Target, the chemotaxis protein CheW from a Leptospiraceae bacterium: MRKICTFKVNETSFGIDVLKVLGVLFQTDVVRVPHANKSIQGVILHRGQILTVVDLRKKFEMPDRAPDQKPLHTIVKTKRGLVSFLVDEVGEIQDIQQNTRMEISKQVMGIDSFFVSHSYKINGVLLSIIDAEKIIDMKSELSM

Starting binder, a 76-residue miniprotein: NNGLTKEERDKIILWKFFKIAGKALKEIEAAKKKDRKAIKKKYSKKLNKYIKKLVELPLLAEDSKAALKKIDNYVQ

The predicted pose of the binder on its target:
Amino acid sequence: MRKICTFKVNETSFGIDVLKVLGVLFQTDVVRVPHANKSIQGVILHRGQILTVVDLRKKFEMPDRAPDQKPLHTIVKTKRGLVSFLVDEVGEIQDIQQNTRMEISKQVMGIDSFFVSHSYKINGVLLSIIDAEKIIDMKSELSM
Amino acid sequence: NNGLTKEERDKIILWKFFKIAGKALKEIEAAKKKDRKAIKKKYSKKLNKYIKKLVELPLLAEDSKAALKKIDNYVQ
Repeated sequence: MRKICTFKVNETSFGIDVLKVLGVLFQTDVVRVPHANKSIQGVILHRGQILTVVDLRKKFEMPDRAPDQKPLHTIVKTKRGLVSFLVDEVGEIQDIQQNTRMEISKQVMGIDSFFVSHSYKINGVLLSIIDAEKIIDMKSELSM
Repeated sequence: NNGLTKEERDKIILWKFFKIAGKALKEIEAAKKKDRKAIKKKYSKKLNKYIKKLVELPLLAEDSKAALKKIDNYVQ
């Protein structure tokens, strides 16, 4: 992991390995799925495939977006196939340097450390690398 | 160039395009209709630079063209 696609969710910086990113979509119609987990906004059709849409604000227990705020879909490769993560803003590409690594803690990140694989401080900014597999893992596996 | 695979370079270009396109669209959506052409023009050099690279990459070109179309729809 050496190049990170960075993005913001509620003003907090996150990242994911560039090799896991397959695309970005603007303002695509989401078909809502009744009674899904609250973090699941619904599904989208992309290149003939149905992709689950995870709202990272809800997953990280952050406030909802303002009504006029329009998120972006980041299409991500996982072991279970392609998924969409809703993010608020696309950020810079960052290089990872081992000497910038920080300890993972909820107090520093403001979110559950379970969803973060690595943290770095790069040019004064905390960057938390998300664990896409844990984000898409439905709620039953950790406590059961 | 020597430290990056082709796949990494292509995805970096894609991400950089969407960073600029996302910023442009956000500014255009927030602006009055009369100002939207000027905002699109402000970003057009960088967007054209990246889109030229992306149209040679078939799987990535479709998403990038769709983003430009959404920007253009707001300017109309």

The site on CheW is formed mainly by strands, with helical V18 and L19 and loop residues such as F26, Q27 and R47 alongside. The binder meets it chiefly through its first and third helices. All structures and outcomes here are computed, and none has been checked by experiment. Each design is compared with the reference, the best design so far, initially the starting binder.

## Design 1: E8K

Binder E8, in the first helix, forms a salt bridge with target R2 and rests against L19. With lysine in its place, predicted affinity is lower. The new side chain touches target K3, V18 and L19, but the salt bridge disappears, as does the contact of binder L4 with target K3. A positive charge probably sits poorly beside the target's basic R2 and K3.

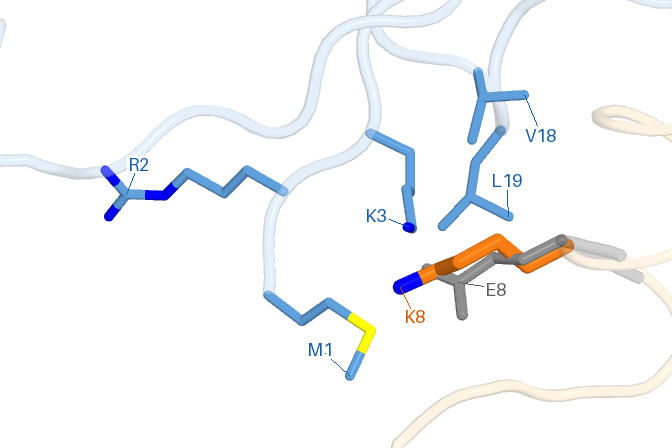
E8K near target R2, K3, V18 and L19, with the old side chain gray, the new one orange and target residues blue. In every panel, a dashed line is a polar contact in that particular model; the text goes by what most predictions agree on, which may be fewer bonds.

## Design 2: K11Y

Binder K11 lies against target V18, L19 and V21 and hydrogen-bonds to the backbone of the latter two. The predicted effect of tyrosine is strongly negative. No reliable binding pose emerges, so there are no new contacts to interpret. A rigid ring plausibly cannot imitate a flexible chain that delivers an amine to backbone carbonyls.

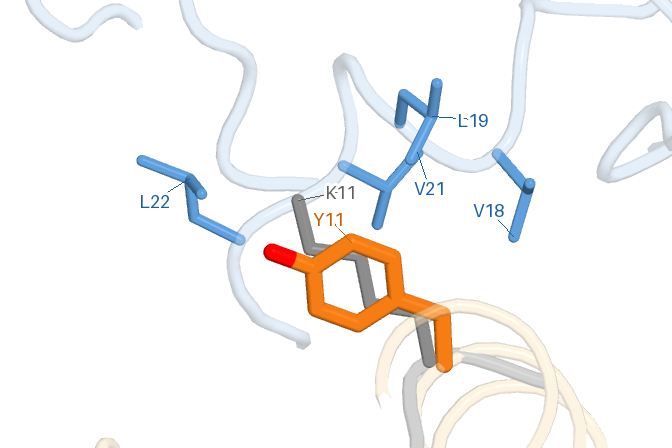
K11Y overlaid on the reference pose, beside target V18, L19, V21 and L22.

## Design 3: L4D + F18L

Binder L4, in the opening loop, touches target K3, while F18 in the first helix covers target V24 and F26. The double variant is predicted to bind much worse, and its placement is uncertain. Losing the aromatic face may matter, as may replacing a nonpolar contact with a charge, but the two effects cannot be separated.

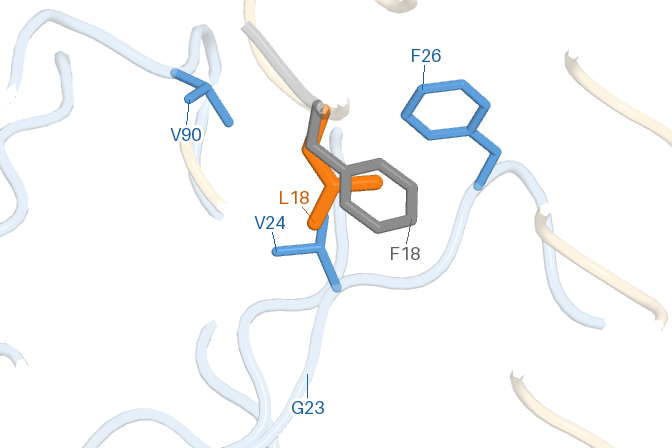
F18L overlaid on the reference pose, with target G23, V24, F26 and V90.

## Design 4: D63M

In the third helix, binder D63 contacts target L25 and forms a salt bridge with R47. Methionine gives higher predicted affinity, and this design becomes the reference.

M63 reaches across target L22, G23, V24, L25, H46 and I75. Binder E62 takes over the salt bridge to target R47, and binder F18 gains contact with target G23, although binder L59 loses its backbone hydrogen bond to R47. A flexible nonpolar chain seems to suit this largely hydrophobic patch, especially when a neighbor can supply the charge.

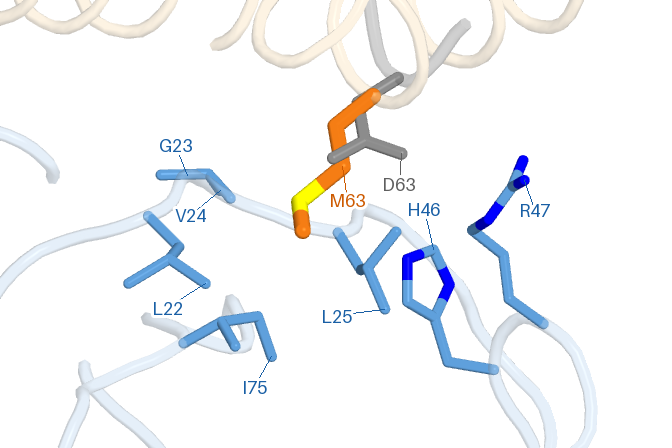
D63M among target L22, G23, V24, L25, H46, R47 and I75.

## Design 5: L14A

Binder L14, in the first helix, only grazes target L22 and G23. Trimmed to alanine, the design is predicted to bind better, so L14A joins D63M in the reference. A14 makes no lasting contact with the target. Removing bulk may let the helix settle more comfortably, but the contacts do not explain the gain.

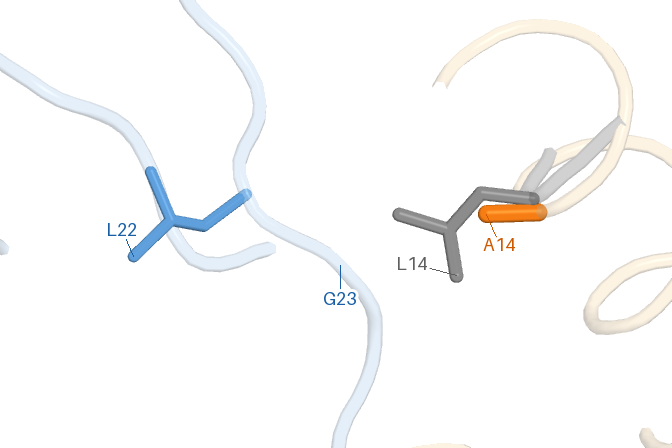
L14A next to target L22 and G23.

## Design 6: K70Y

Binder K70, in the third helix, lies along target F26 and Q27 and hydrogen-bonds to the Q27 backbone. Tyrosine here has a negative predicted effect. The ring touches the same residues without making that bond. Binder Y74 also lets go of target Q27, and binder E29 loses its salt bridge to the target's own K70. A new salt bridge between binder K26 and target E89 apparently fails to offset this disrupted polar network.

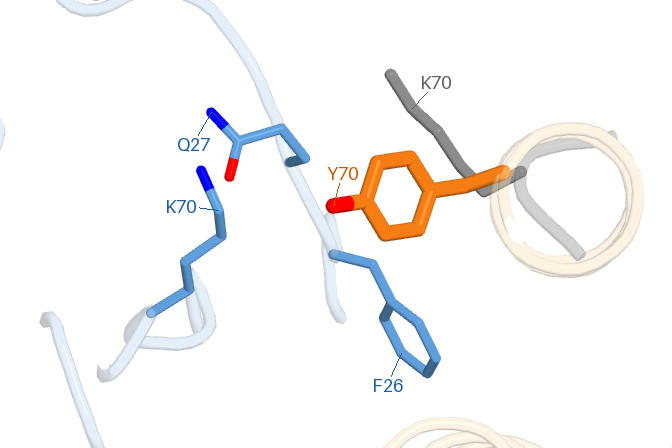
Binder change K70Y with target F26, Q27 and K70.

## Design 7: I12V

Binder I12, in the first helix, sits against target K3 and I93. Shortening it to valine leaves predicted affinity essentially unchanged, and the reference keeps isoleucine. Valine preserves both contacts, suggesting that the smaller branched side chain is enough.

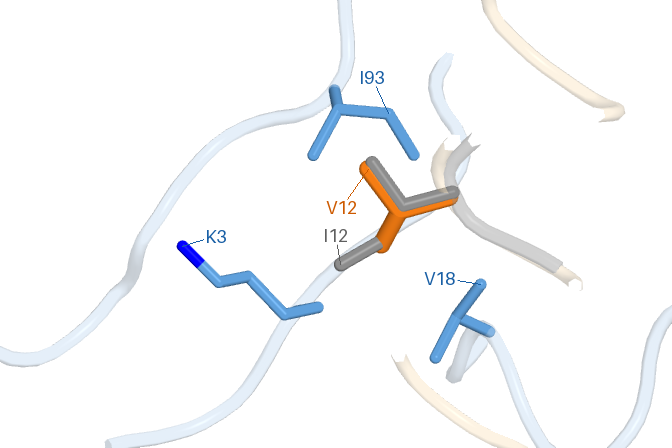
I12V beside target K3, V18 and I93.

## Design 8: K11Q + E62L

In the reference, binder K11 touches target V18 and bonds to the backbone of L19 and V21, while binder E62 pairs with target R47. Together, the changes make predicted affinity much lower, and the model finds no dependable pose. Each removes a charge involved in a polar contact, so either could be responsible. The result agrees with K11Y in suggesting a need for lysine, without isolating it.

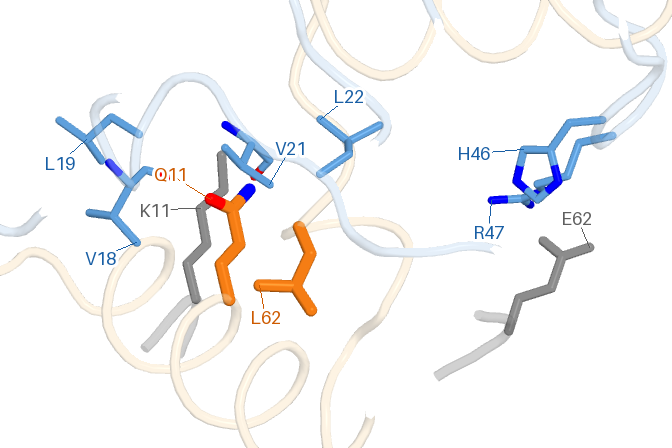
K11Q + E62L overlaid on the reference pose, near target V18, L19, V21, H46 and R47.

## Design 9: W15L

Binder W15, in the first helix, nestles among target C5, V21, V24, T74, V90 and I93, with hydrogen bonds to the backbone of T6 and G91. The leucine variant is predicted to bind far worse and cannot be placed with confidence. Leucine is hydrophobic too, but it probably underfills this pocket, and it lacks the indole NH that can donate a hydrogen bond.

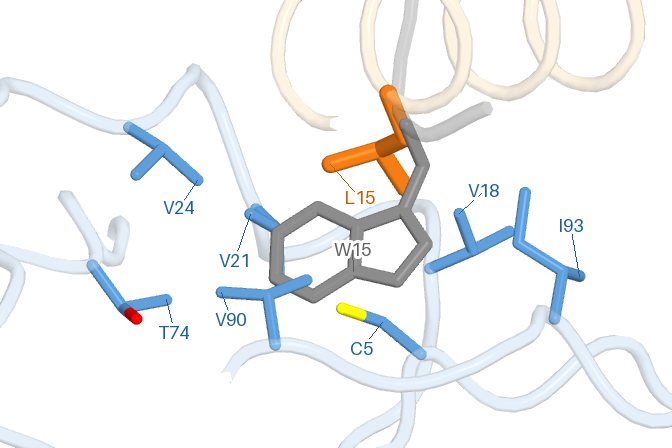
W15L amid target C5, V21, V24, T74, V90 and I93.

## Design 10: A21Y

Binder A21, further along the first helix, touches target F26. For tyrosine, the predicted effect is sharply negative. Y21 still meets F26, but binder A67 loses that contact, binder K70 no longer rests on target Q27, and binder Y74 loses its hydrogen bond to target K70. Meanwhile binder L59 and L60 come against target L22. The large ring likely crowds F26 and displaces the third helix.

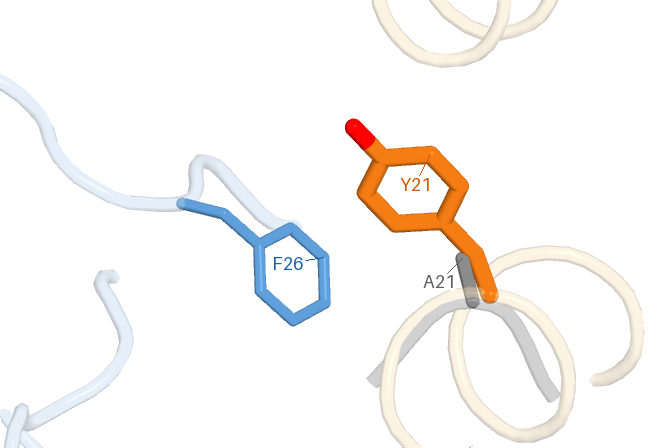
A21Y against target F26.

## Design 11: I12R

This change puts arginine in place of binder I12, which contacts target K3 and I93. Predicted affinity falls steeply. R12 keeps touching I93 and forms a salt bridge with target D95, but brings its positive charge close to K3. Nearby contacts rearrange, with binder E7 and E8 leaving target L19 and binder K11 switching a backbone hydrogen bond from L19 to V18. Since valine is tolerated, charge repulsion and excess length are the likely problems.

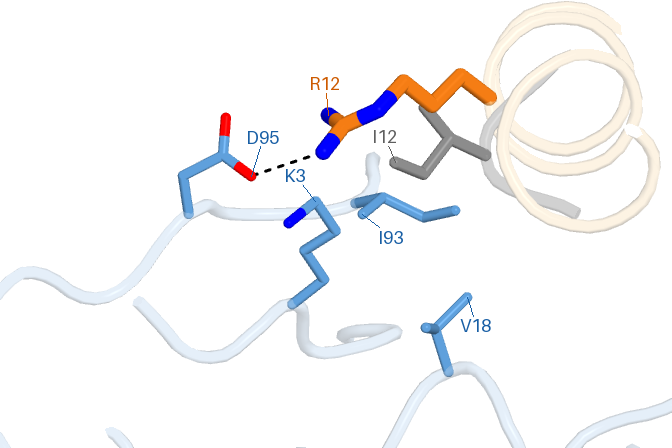
I12R with target K3, V18, I93 and D95.

## Design 12: M63D

Binder M63 now contacts target L22, G23, L25 and H46, and this change restores the original aspartate while retaining L14A. The design is predicted to bind worse. D63 recovers its salt bridge with target R47, and binder L59 its backbone hydrogen bond, but the nonpolar coverage is gone. As in Design 4, covering this patch appears more valuable than those polar contacts.

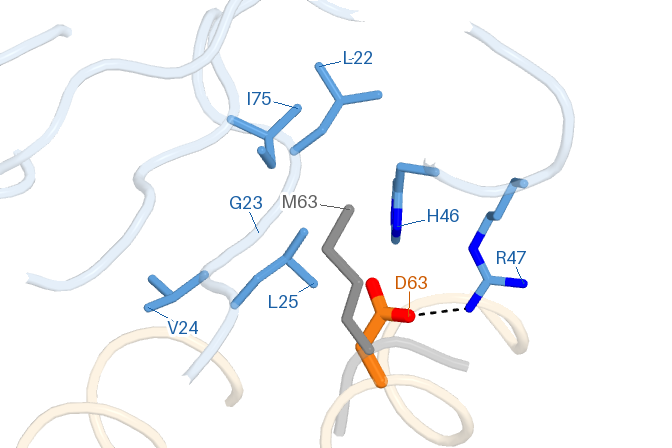
M63D near target L22, G23, L25, H46 and R47.

## Design 13: L59F

Binder L59, in the third helix, makes only glancing contact with target R47. Phenylalanine is predicted to bind about equally well, and the reference stands. The ring merely brushes target L22 instead, so this position seems too peripheral for added bulk to help.

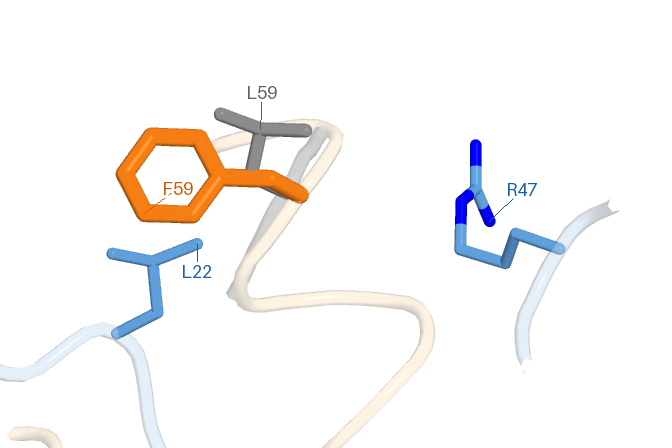
L59F with target L22 and R47.

## Design 14: F18W

Binder F18 covers target G23, V24 and F26. Enlarging it to tryptophan lowers predicted affinity. W18 touches the same residues, while binder M63 trades target L22 for V24 and binder K70 loses packing against target Q27. The larger ring may nudge the third helix without reaching any additional target residue itself.

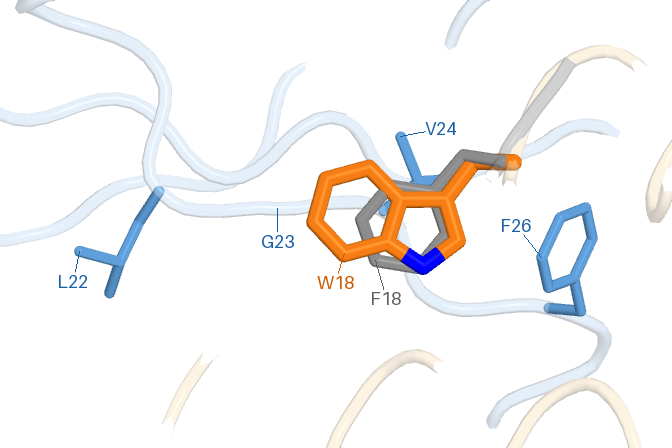
F18W over target L22, G23, V24 and F26.

## Design 15: I28V + A61Y

Neither binder I28, in the first helix, nor A61, in the third, is in sustained contact with the target. The predicted effect of the pair is positive, and both changes enter the reference.

The new side chains also make no lasting target contact, but binder L25 now touches target Q27, binder L59 touches R47, and binder M63 touches V24. A subtle adjustment of the helices could account for this, though neither change can be credited individually.

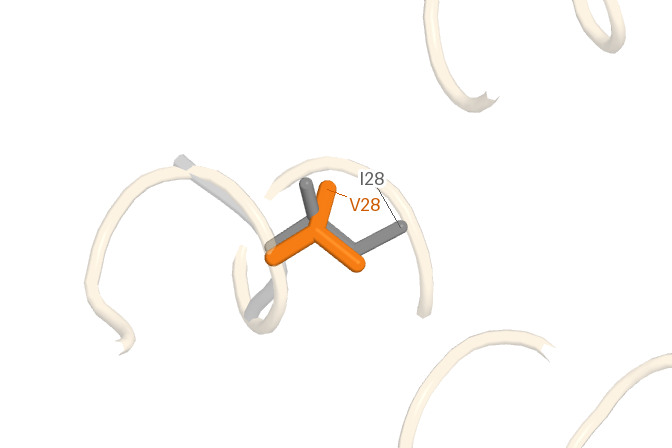
I28V, with no target residue near enough to be drawn.

## Design 16: K19M

Binder K19, in the first helix, stretches along target V90, G91 and E92 and forms a salt bridge with E92. Methionine makes no appreciable difference to predicted affinity, so lysine stays. M19 keeps the packing without the salt bridge, which suggests that the charge is dispensable when a long chain still covers the strand.

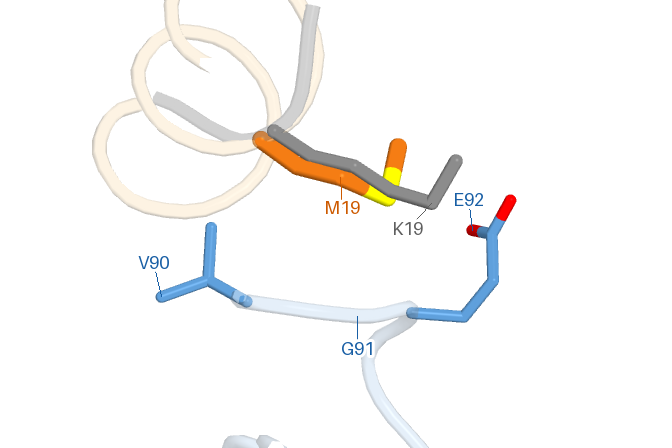
K19M along target V90, G91 and E92.

## The resulting binder

The best design overall is Design 15, which carries L14A + I28V + A61Y + D63M. It has a confidently modelled interface and is predicted to bind far better than the starting binder.

Its sequence: NNGLTKEERDKIIAWKFFKIAGKALKEVEAAKKKDRKAIKKKYSKKLNKYIKKLVELPLLYEMSKAALKKIDNYVQ

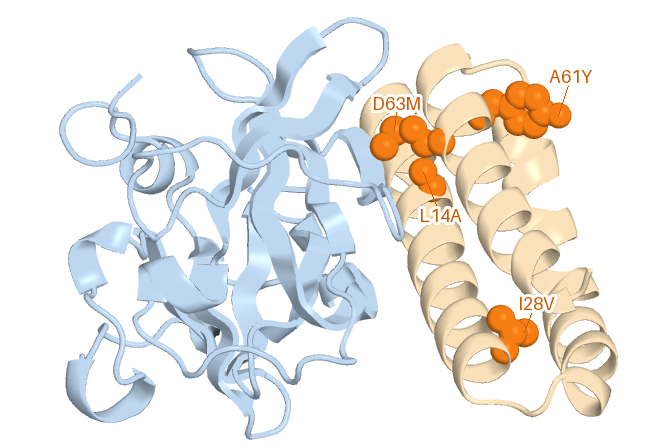
The whole final complex, with the target pale blue, the binder pale orange and side chains that differ from the start as orange spheres.

## What CheW asks of a binder

The predictions favor a hydrophobic core built on binder W15, which fills the pocket around target C5, V21, V24, T74, V90 and I93 and bonds to the G91 backbone. Beside it, they favor phenylalanine over tryptophan at binder position 18, methionine over aspartate at 63 to cover target G23 to L25, and isoleucine or valine at 12. Small residues are preferred at binder position 21, facing target F26, and at 14.

Around this core, the favored polar residues are binder K11 and K70, which bond to the target backbone, and an acid at position 8 near target R2. Binder E62 pairs with target R47, though its contribution is not tested alone. Binder positions 19 and 59 tolerate the nonpolar replacements tried, while V28 and Y61 are supported only as a pair.

The predictions argue against placing positive charge near target R2 and K3, shrinking the tryptophan, crowding target F26, or exchanging the backbone-bonding lysines for aromatic rings.